The surface this nanobody covers on its target, a DUF4375 domain-containing protein from Bacteroidota, is built mostly from strands, bordered by loops and a helical stretch. It mixes aromatic side chains with charged and polar ones.

Target sequence: MKLKLTIFILTLIMSINTFAQIQQNDYNLFQAKEFSKDISLFKAKTFLIHNVLKTSESALQFEAIPLAAASSGEMTTLLYKCESQNKEGLVLGFYGEYWNDAGVIFQGYGFKNLSKDQAFEFLNKIESEIDKNNKFLKSNNDNNNIVFEYNDLKVVIWTTSGSYLMRIYWNGFDSTWEKTSYERSKRRFERKI

Starting nanobody sequence: EVQLLESGGGEVQPGGSLRLSCAASGFISITDYLSWYRQAPGKQREWVSVIMGIVVKIYAESVKGRFTISRDNAKNTLYLQMSSLRAEDTAVYYCARYRKVLGRLSLVSWGQGTLVTVKP

A model of the two together, with the target as the first chain:
Amino acid sequence: MKLKLTIFILTLIMSINTFAQIQQNDYNLFQAKEFSKDISLFKAKTFLIHNVLKTSESALQFEAIPLAAASSGEMTTLLYKCESQNKEGLVLGFYGEYWNDAGVIFQGYGFKNLSKDQAFEFLNKIESEIDKNNKFLKSNNDNNNIVFEYNDLKVVIWTTSGSYLMRIYWNGFDSTWEKTSYERSKRRFERKI
Amino acid sequence: EVQLLESGGGEVQPGGSLRLSCAASGFISITDYLSWYRQAPGKQREWVSVIMGIVVKIYAESVKGRFTISRDNAKNTLYLQMSSLRAEDTAVYYCARYRKVLGRLSLVSWGQGTLVTVKP
Repeated sequence: MKLKLTIFILTLIMSINTFAQIQQNDYNLFQAKEFSKDISLFKAKTFLIHNVLKTSESALQFEAIPLAAASSGEMTTLLYKCESQNKEGLVLGFYGEYWNDAGVIFQGYGFKNLSKDQAFEFLNKIESEIDKNNKFLKSNNDNNNIVFEYNDLKVVIWTTSGSYLMRIYWNGFDSTWEKTSYERSKRRFERKI
Repeated sequence: EVQLLESGGGEVQPGGSLRLSCAASGFISITDYLSWYRQAPGKQREWVSVIMGIVVKIYAESVKGRFTISRDNAKNTLYLQMSSLRAEDTAVYYCARYRKVLGRLSLVSWGQGTLVTVKP
């Protein structure tokens, strides 16, 4: 009796600890991998190789230059160039927890490719709308907002503590993109493209 | 510290309409996710709808086309307009507020609920 009960309790305790440890470790590992600079760059390059570039048995040369990662951990920008295929542009990376159509919160990531012209149009549109609406945005921090679309991207901009923030929505993903990361991305894209 | 209070529940006939409100005791960021849930007697809590900030609205399939989620930022209030109500819509309806920080969605406040009864 006592030995069987002791073994059962020890087995139950070990099972509970193993389950809890696995969940905690998996959660931390996914978060670190999903939000780490190295993981985000690897994922973005994989997206380029499988969705933007055409690969073959012949070696393909291309550049993949990380421009910025938002301090929110939710947005990255990557410049790419492949001269032999006449392909160049900007990849927007979206990372974090998202709400799906079944009402389930899931952890995920997604990438939006913008060609060179689309990247300039998008980045310049953001700057233009901030400039046009700066008075309105700053007259009531946190409460005054603008929203606009660029293709299938939706952008919401507001200010907090005198600095603007934005949220980018795309294909069920959304990410917060703060001022410095956007500005760094735009400046570096302009310089290196 | 922001508290949510639901109101607008009551009894209604099948095919009827109700408008639920969820009033916040303070400021709600335009980037918060605001959600409606419901729990029928003896059943698990079920997601109904979410508004992601002020842009994207998503509905459970069982309510799509009949329910409309909206928010009034000036009043810090979330709404659920319900129409074409059915007996299976009978439940306590809850609002909930989520915040995304460092990529994570965290439930940060929820209400005590308001009862909706659709008479058979």

All structures and mutation effects here are computed predictions, not measurements. Residues are numbered sequentially along each chain, not by an antibody scheme. Each variant is made from, and compared with, the best design so far, called the parent.

Q: I58L would impair recognition of the target. True?

A: Not true; predicted recognition stays steady, and the parent is kept. In CDR2, isoleucine lies against target Asp101, whereas leucine meets target Trp99, and binder Met52 loses its contacts with target Tyr169 and Asp174. The exchange appears to come out even.

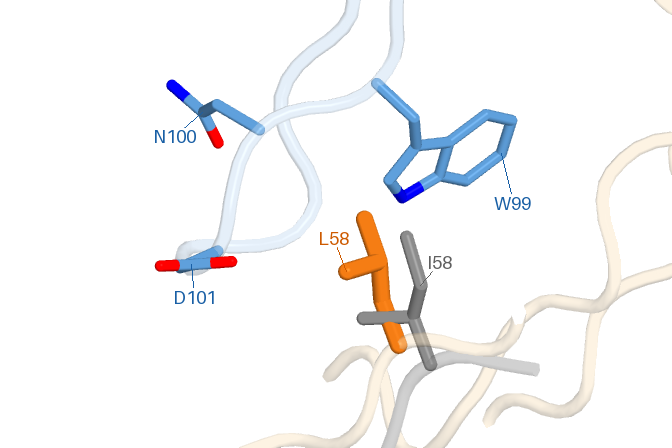
I58L, with the old side chain gray, the new one orange, and target Trp99, Asn100 and Asp101 blue. Throughout, dashed lines are the polar contacts of just the one model drawn; a bond that most other predictions lack is treated as absent in the text.

Q: Could Y33D weaken the interaction with the target?

A: Unlikely; it is predicted to strengthen it, and this variant becomes the parent. The CDR1 tyrosine touches target Trp99 and hydrogen-bonds to target Asp174. Aspartate keeps the Trp99 contact and adds a hydrogen bond to it. A short acidic group seems to suit this spot despite the like charge of Asp174 nearby.

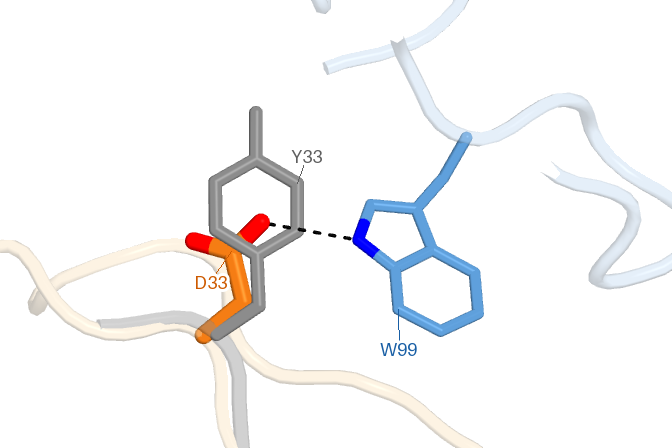
Y33D beside target Trp99, with the old binder laid onto the new pose.

Q: Is binding gained or reduced with G53L?

A: Neither; predicted binding is about unchanged, so glycine stays. This CDR2 glycine only grazes target Tyr169, while leucine reaches target Arg167, Tyr169 and Asp174. Binder Thr31 and Val55 lose their packing against Arg167 and Tyr169 respectively, perhaps cancelling the gain.

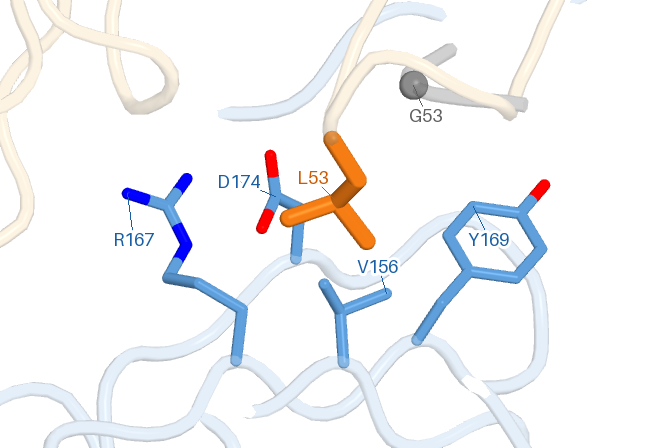
G53L with target Val156, Arg167, Tyr169 and Asp174.

Q: Where does the K100N variant land relative to the parent?

A: Below it in the predictions, so lysine stays. The CDR3 lysine forms a salt bridge with target Asp174 and hydrogen-bonds to the target backbone at Glu97 and Asp174. Asparagine merely rests against target Arg167, and the pose shifts. This acidic patch probably calls for lysine's reach and positive charge.

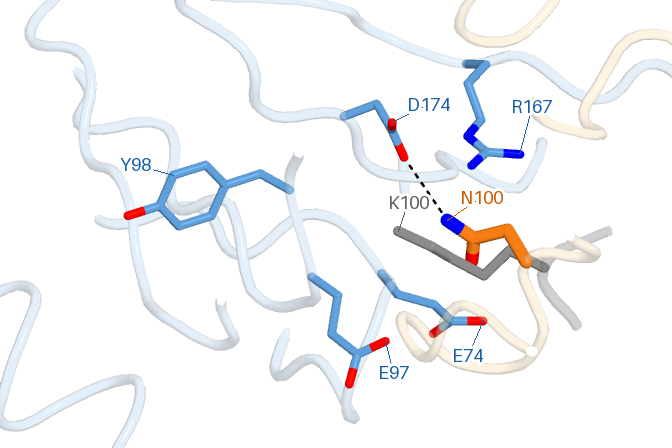
K100N with target Glu74, Glu97, Arg167 and Asp174.

Q: Is I58L+L107M affinity-enhancing, affinity-reducing or affinity-neutral?

A: Affinity-enhancing, as modelled, and both mutations enter the parent. CDR2 position 58 only brushes target Trp99, Asn100 and Asp101 before and after, and CDR3 position 107 has no lasting target contact either way. The contacts do not explain the gain, and neither mutation is tested alone on this parent.

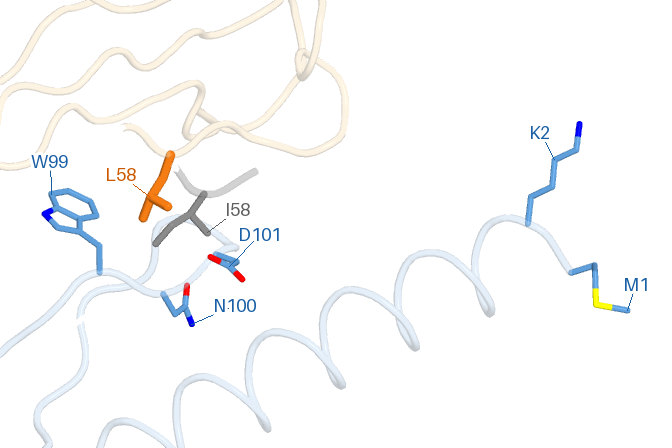
I58L near target Trp99, Asn100 and Asp101.

Q: I30N would impair recognition of the target. True?

A: Not true; recognition is predicted to improve, and the mutation is carried forward. The CDR1 isoleucine leans on target Asn145 and Trp158. Asparagine keeps the Trp158 contact and hydrogen-bonds to Asn145, to the backbone of target Asp142 and, through its own backbone, to target Arg167. That arginine also gains a salt bridge with binder Asp33 and a bond to the backbone of binder Thr31. A small amide apparently satisfies polar partners that a hydrocarbon cannot.

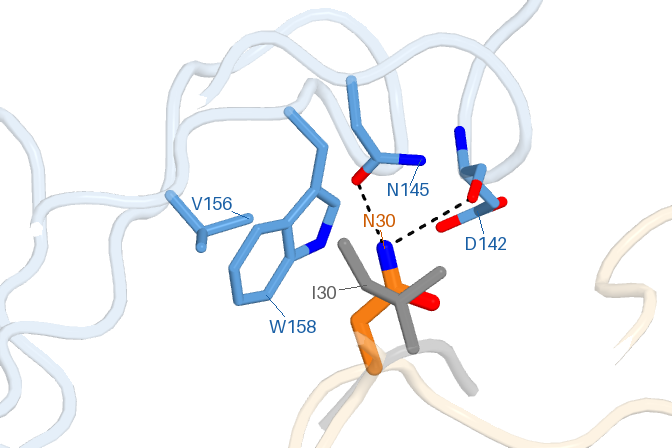
I30N with target Asp142, Asn145, Val156 and Trp158.

Q: Could L102R weaken the interaction with the target?

A: Unlikely; it is expected to stay similar, and the parent stands. In CDR3, leucine touches target Ser72, while arginine reaches target Lys33 and hydrogen-bonds to the backbone of target Ser71. Binder Asn30 loses its bond to target Asp142. Position 102 seems to accept either greasy or charged chemistry.

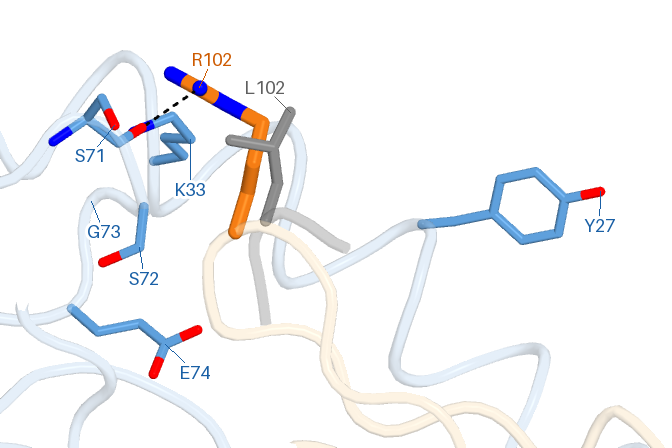
L102R with target Lys33, Ser71, Ser72 and Glu74.

Q: Is binding gained or reduced with M52K?

A: Neither; computed binding holds level, so methionine stays. Lysine preserves this CDR2 residue's contact with target Trp99 and its backbone bond to target Tyr169, adding a salt bridge to target Asp174 and a bond to the backbone of target Gly172. The cost of stripping water from a charge may offset these, as may the lost bond between binder Asn30 and target Asp142.

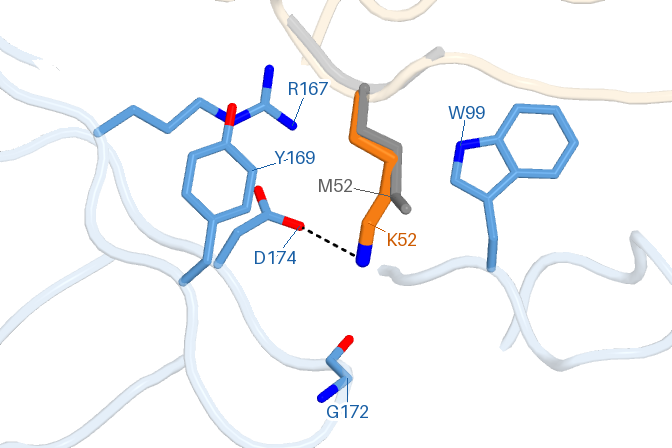
M52K with target Trp99, Tyr169, Gly172 and Asp174.

Q: Where does the T31L variant land relative to the parent?

A: On par in the predictions, and it is not kept. In CDR1, both residues sit against target Trp158 and bond to target Arg167 through the backbone, which may explain the tolerance. Leucine also touches target Thr176, while binder Asn30 loses its bond to target Asp142.

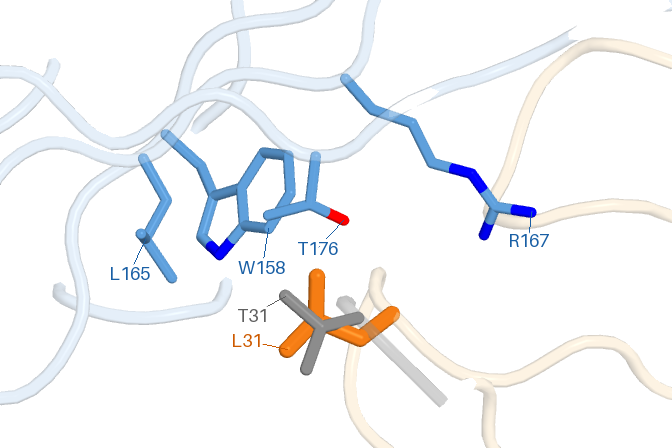
T31L with target Trp158, Leu165, Arg167 and Thr176.

Q: Is D33Y+L105I affinity-enhancing, affinity-reducing or affinity-neutral?

A: Affinity-reducing, by prediction, so neither mutation is kept. In CDR1, tyrosine replaces the salt bridge to target Arg167 with hydrogen bonds to it and target Asp174, and touches target Trp99 without bonding to it. In CDR3, isoleucine keeps leucine's contacts with target Glu97 and Ile105 but trades target Trp99 for target Tyr98. The earlier Y33D result casts suspicion on the tyrosine, though either mutation could contribute.

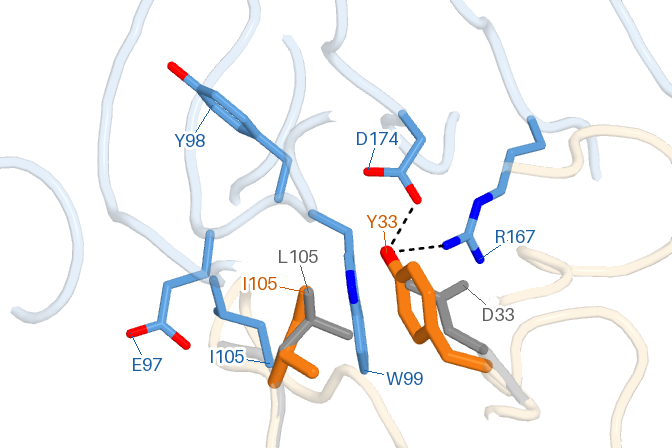
D33Y+L105I with target Glu97, Tyr98, Trp99, Ile105, Arg167 and Asp174.

Q: F27Y would impair recognition of the target. True?

A: Not true; modelled recognition stays steady, and phenylalanine remains. Both CDR1 rings lie against target Asp142. The tyrosine adds a hydrogen bond to that residue just as binder Asn30 loses its own, plausibly an even trade.

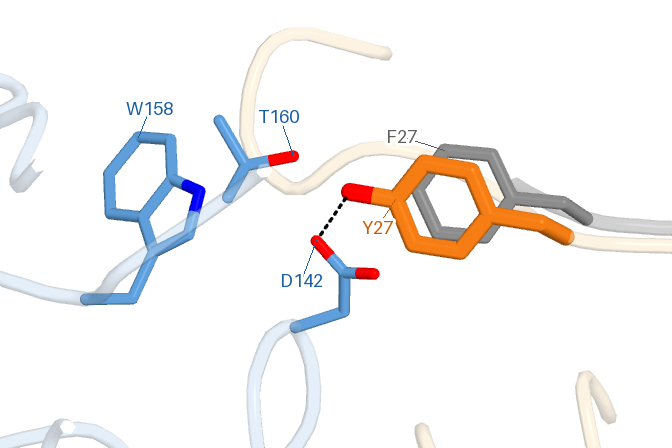
F27Y with target Asp142, Trp158 and Thr160.

Q: Could F27M weaken the interaction with the target?

A: Unlikely; the predicted strength is similar, and the parent is unchanged. Methionine gives up the ring's contact with target Asp142 and finds no stable replacement. Together with F27Y, this suggests that binder position 27 contributes little.

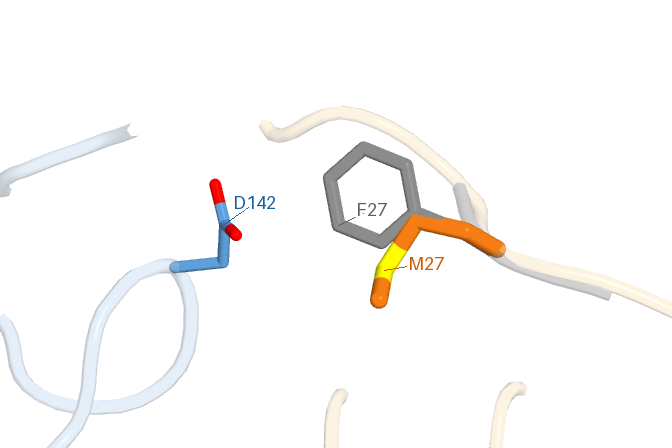
F27M beside target Asp142.

Q: Is binding gained or reduced with D33Q?

A: Sharply reduced in the prediction, so aspartate stays. Glutamine still hydrogen-bonds from CDR1 to target Trp99 and adds a bond to target Asp174, but loses the packing against Trp99 and the salt bridge to target Arg167. Binder Asn30 also loses its bond to Arg167. Since tyrosine trails aspartate too, short length and negative charge probably matter here.

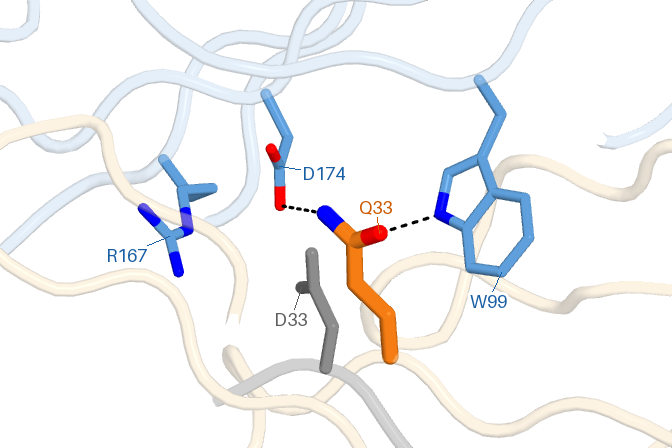
D33Q with target Trp99, Arg167 and Asp174.

Q: Where does the R104Y variant land relative to the parent?

A: Below it, as computed, so arginine stays. The CDR3 arginine lies against target Tyr27 and Glu97; tyrosine keeps Glu97 but exchanges Tyr27 for target Gln31. Elsewhere, binder Lys100 gains a salt bridge to target Glu74, while binder Asp33 comes close to the like-charged target Asp174. Losing a positive charge near Glu97 may be the cost, although the arginine forms no salt bridge there.

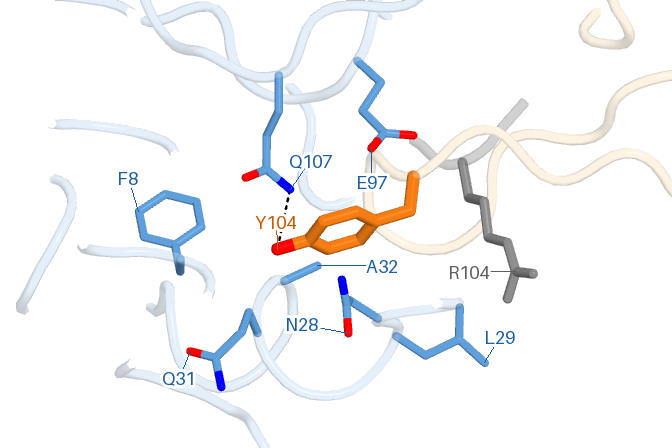
R104Y with target Asn28, Gln31 and Glu97.

Q: Is L105V affinity-enhancing, affinity-reducing or affinity-neutral?

A: Strongly affinity-reducing, as modelled, so leucine stays. Valine retains this CDR3 position's backbone bond and packing with target Glu97, but no longer reaches target Trp99 or Ile105. Binder Asn30 also loses its bonds to target Asp142 and Asn145. Isoleucine misses Trp99 as well, suggesting that side chains branching next to the backbone fit this hydrophobic patch less well.

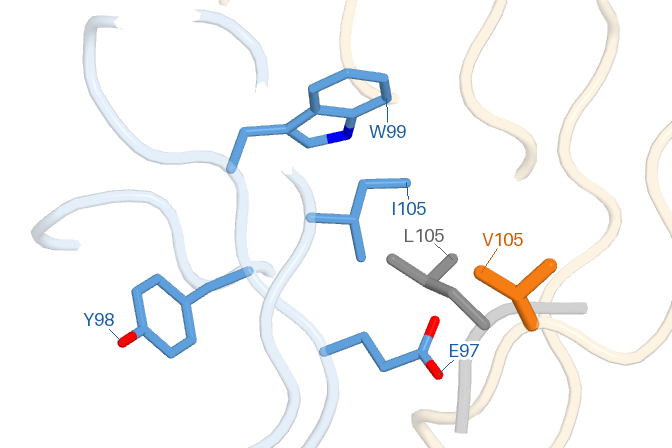
L105V with target Glu97, Tyr98, Trp99 and Ile105.

Q: Y98N would impair recognition of the target. True?

A: True; predicted recognition is severely impaired, and tyrosine is retained. Its ring extends from CDR3 onto target Trp99 and Ile105, which asparagine hardly reaches. Backbone bonds from binder Asn30 to target Arg167 and from binder Met52 to target Tyr169 also disappear. A small polar residue likely leaves this hydrophobic surface poorly covered.

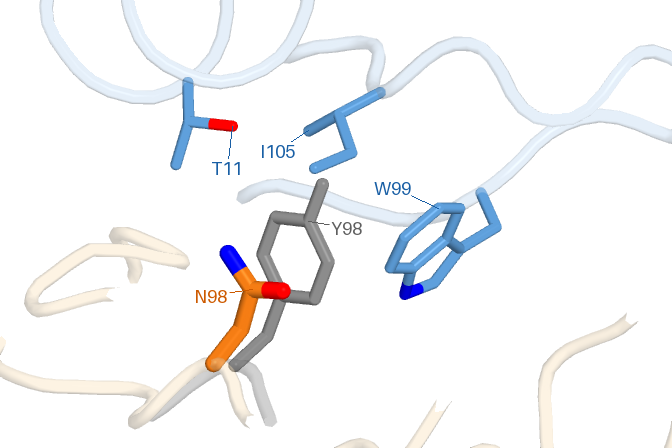
Y98N with target Trp99 and Ile105.

Q: Could N30F weaken the interaction with the target?

A: Yes, it is predicted to weaken it greatly, so asparagine stays. Phenylalanine touches only target Asn145, giving up this CDR1 position's hydrogen bonds and its contact with target Trp158. The salt bridge from binder Asp33 to target Arg167 goes too. Like isoleucine, it lacks a hydrogen-bonding side chain, and its bulk may disturb its neighbors.

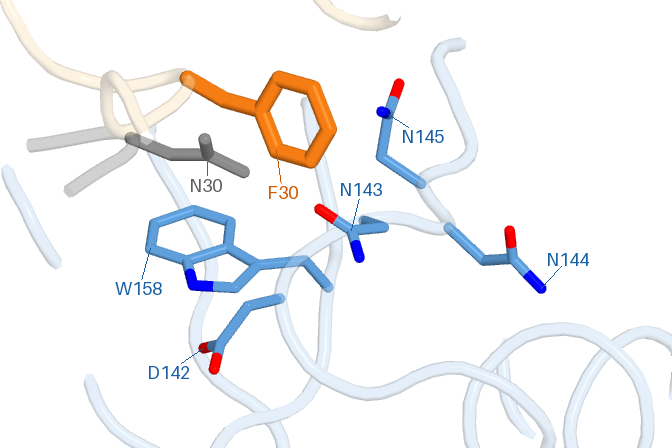
N30F with target Asp142, Asn145 and Trp158.

The best design overall carries I30N+Y33D+I58L+L107M and ranks far above the start, with a confidently predicted interface.

Final sequence: EVQLLESGGGEVQPGGSLRLSCAASGFISNTDDLSWYRQAPGKQREWVSVIMGIVVKLYAESVKGRFTISRDNAKNTLYLQMSSLRAEDTAVYYCARYRKVLGRLSMVSWGQGTLVTVKP

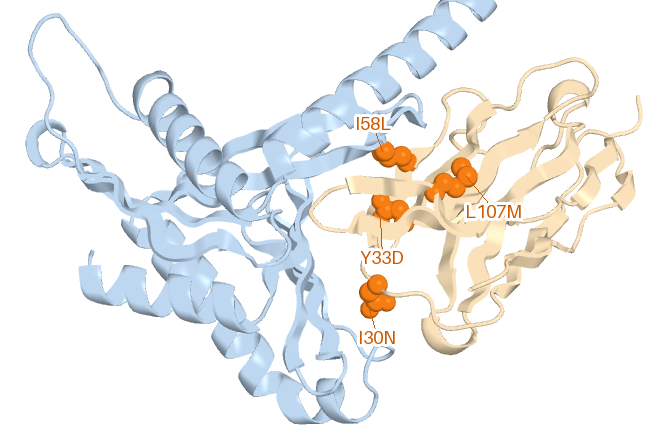
The whole final complex, with the target pale blue, the binder pale orange and the side chains that differ from the start as orange spheres.

The predictions favor a binder that covers target Trp99 and Ile105 with a large aromatic residue at position 98 and leucine at 105. They also favor well-matched polar groups: binder Asn30 bonding to target Asn145, the short acidic Asp33 meeting target Trp99 and Arg167, and the long basic Lys100 reaching target Asp174. Arginine is preferred to tyrosine at binder position 104, and binder Leu58 and Met107 are favored as a pair, for unclear reasons.

Binder positions 27, 31, 52, 53 and 102 tolerate the substitutions tried, but extra contacts there bring no predicted gain. The changes to avoid, on these predictions, are shortening binder residues 98, 100 or 105, placing a hydrophobic side chain at 30, and putting a larger, neutral one at 33.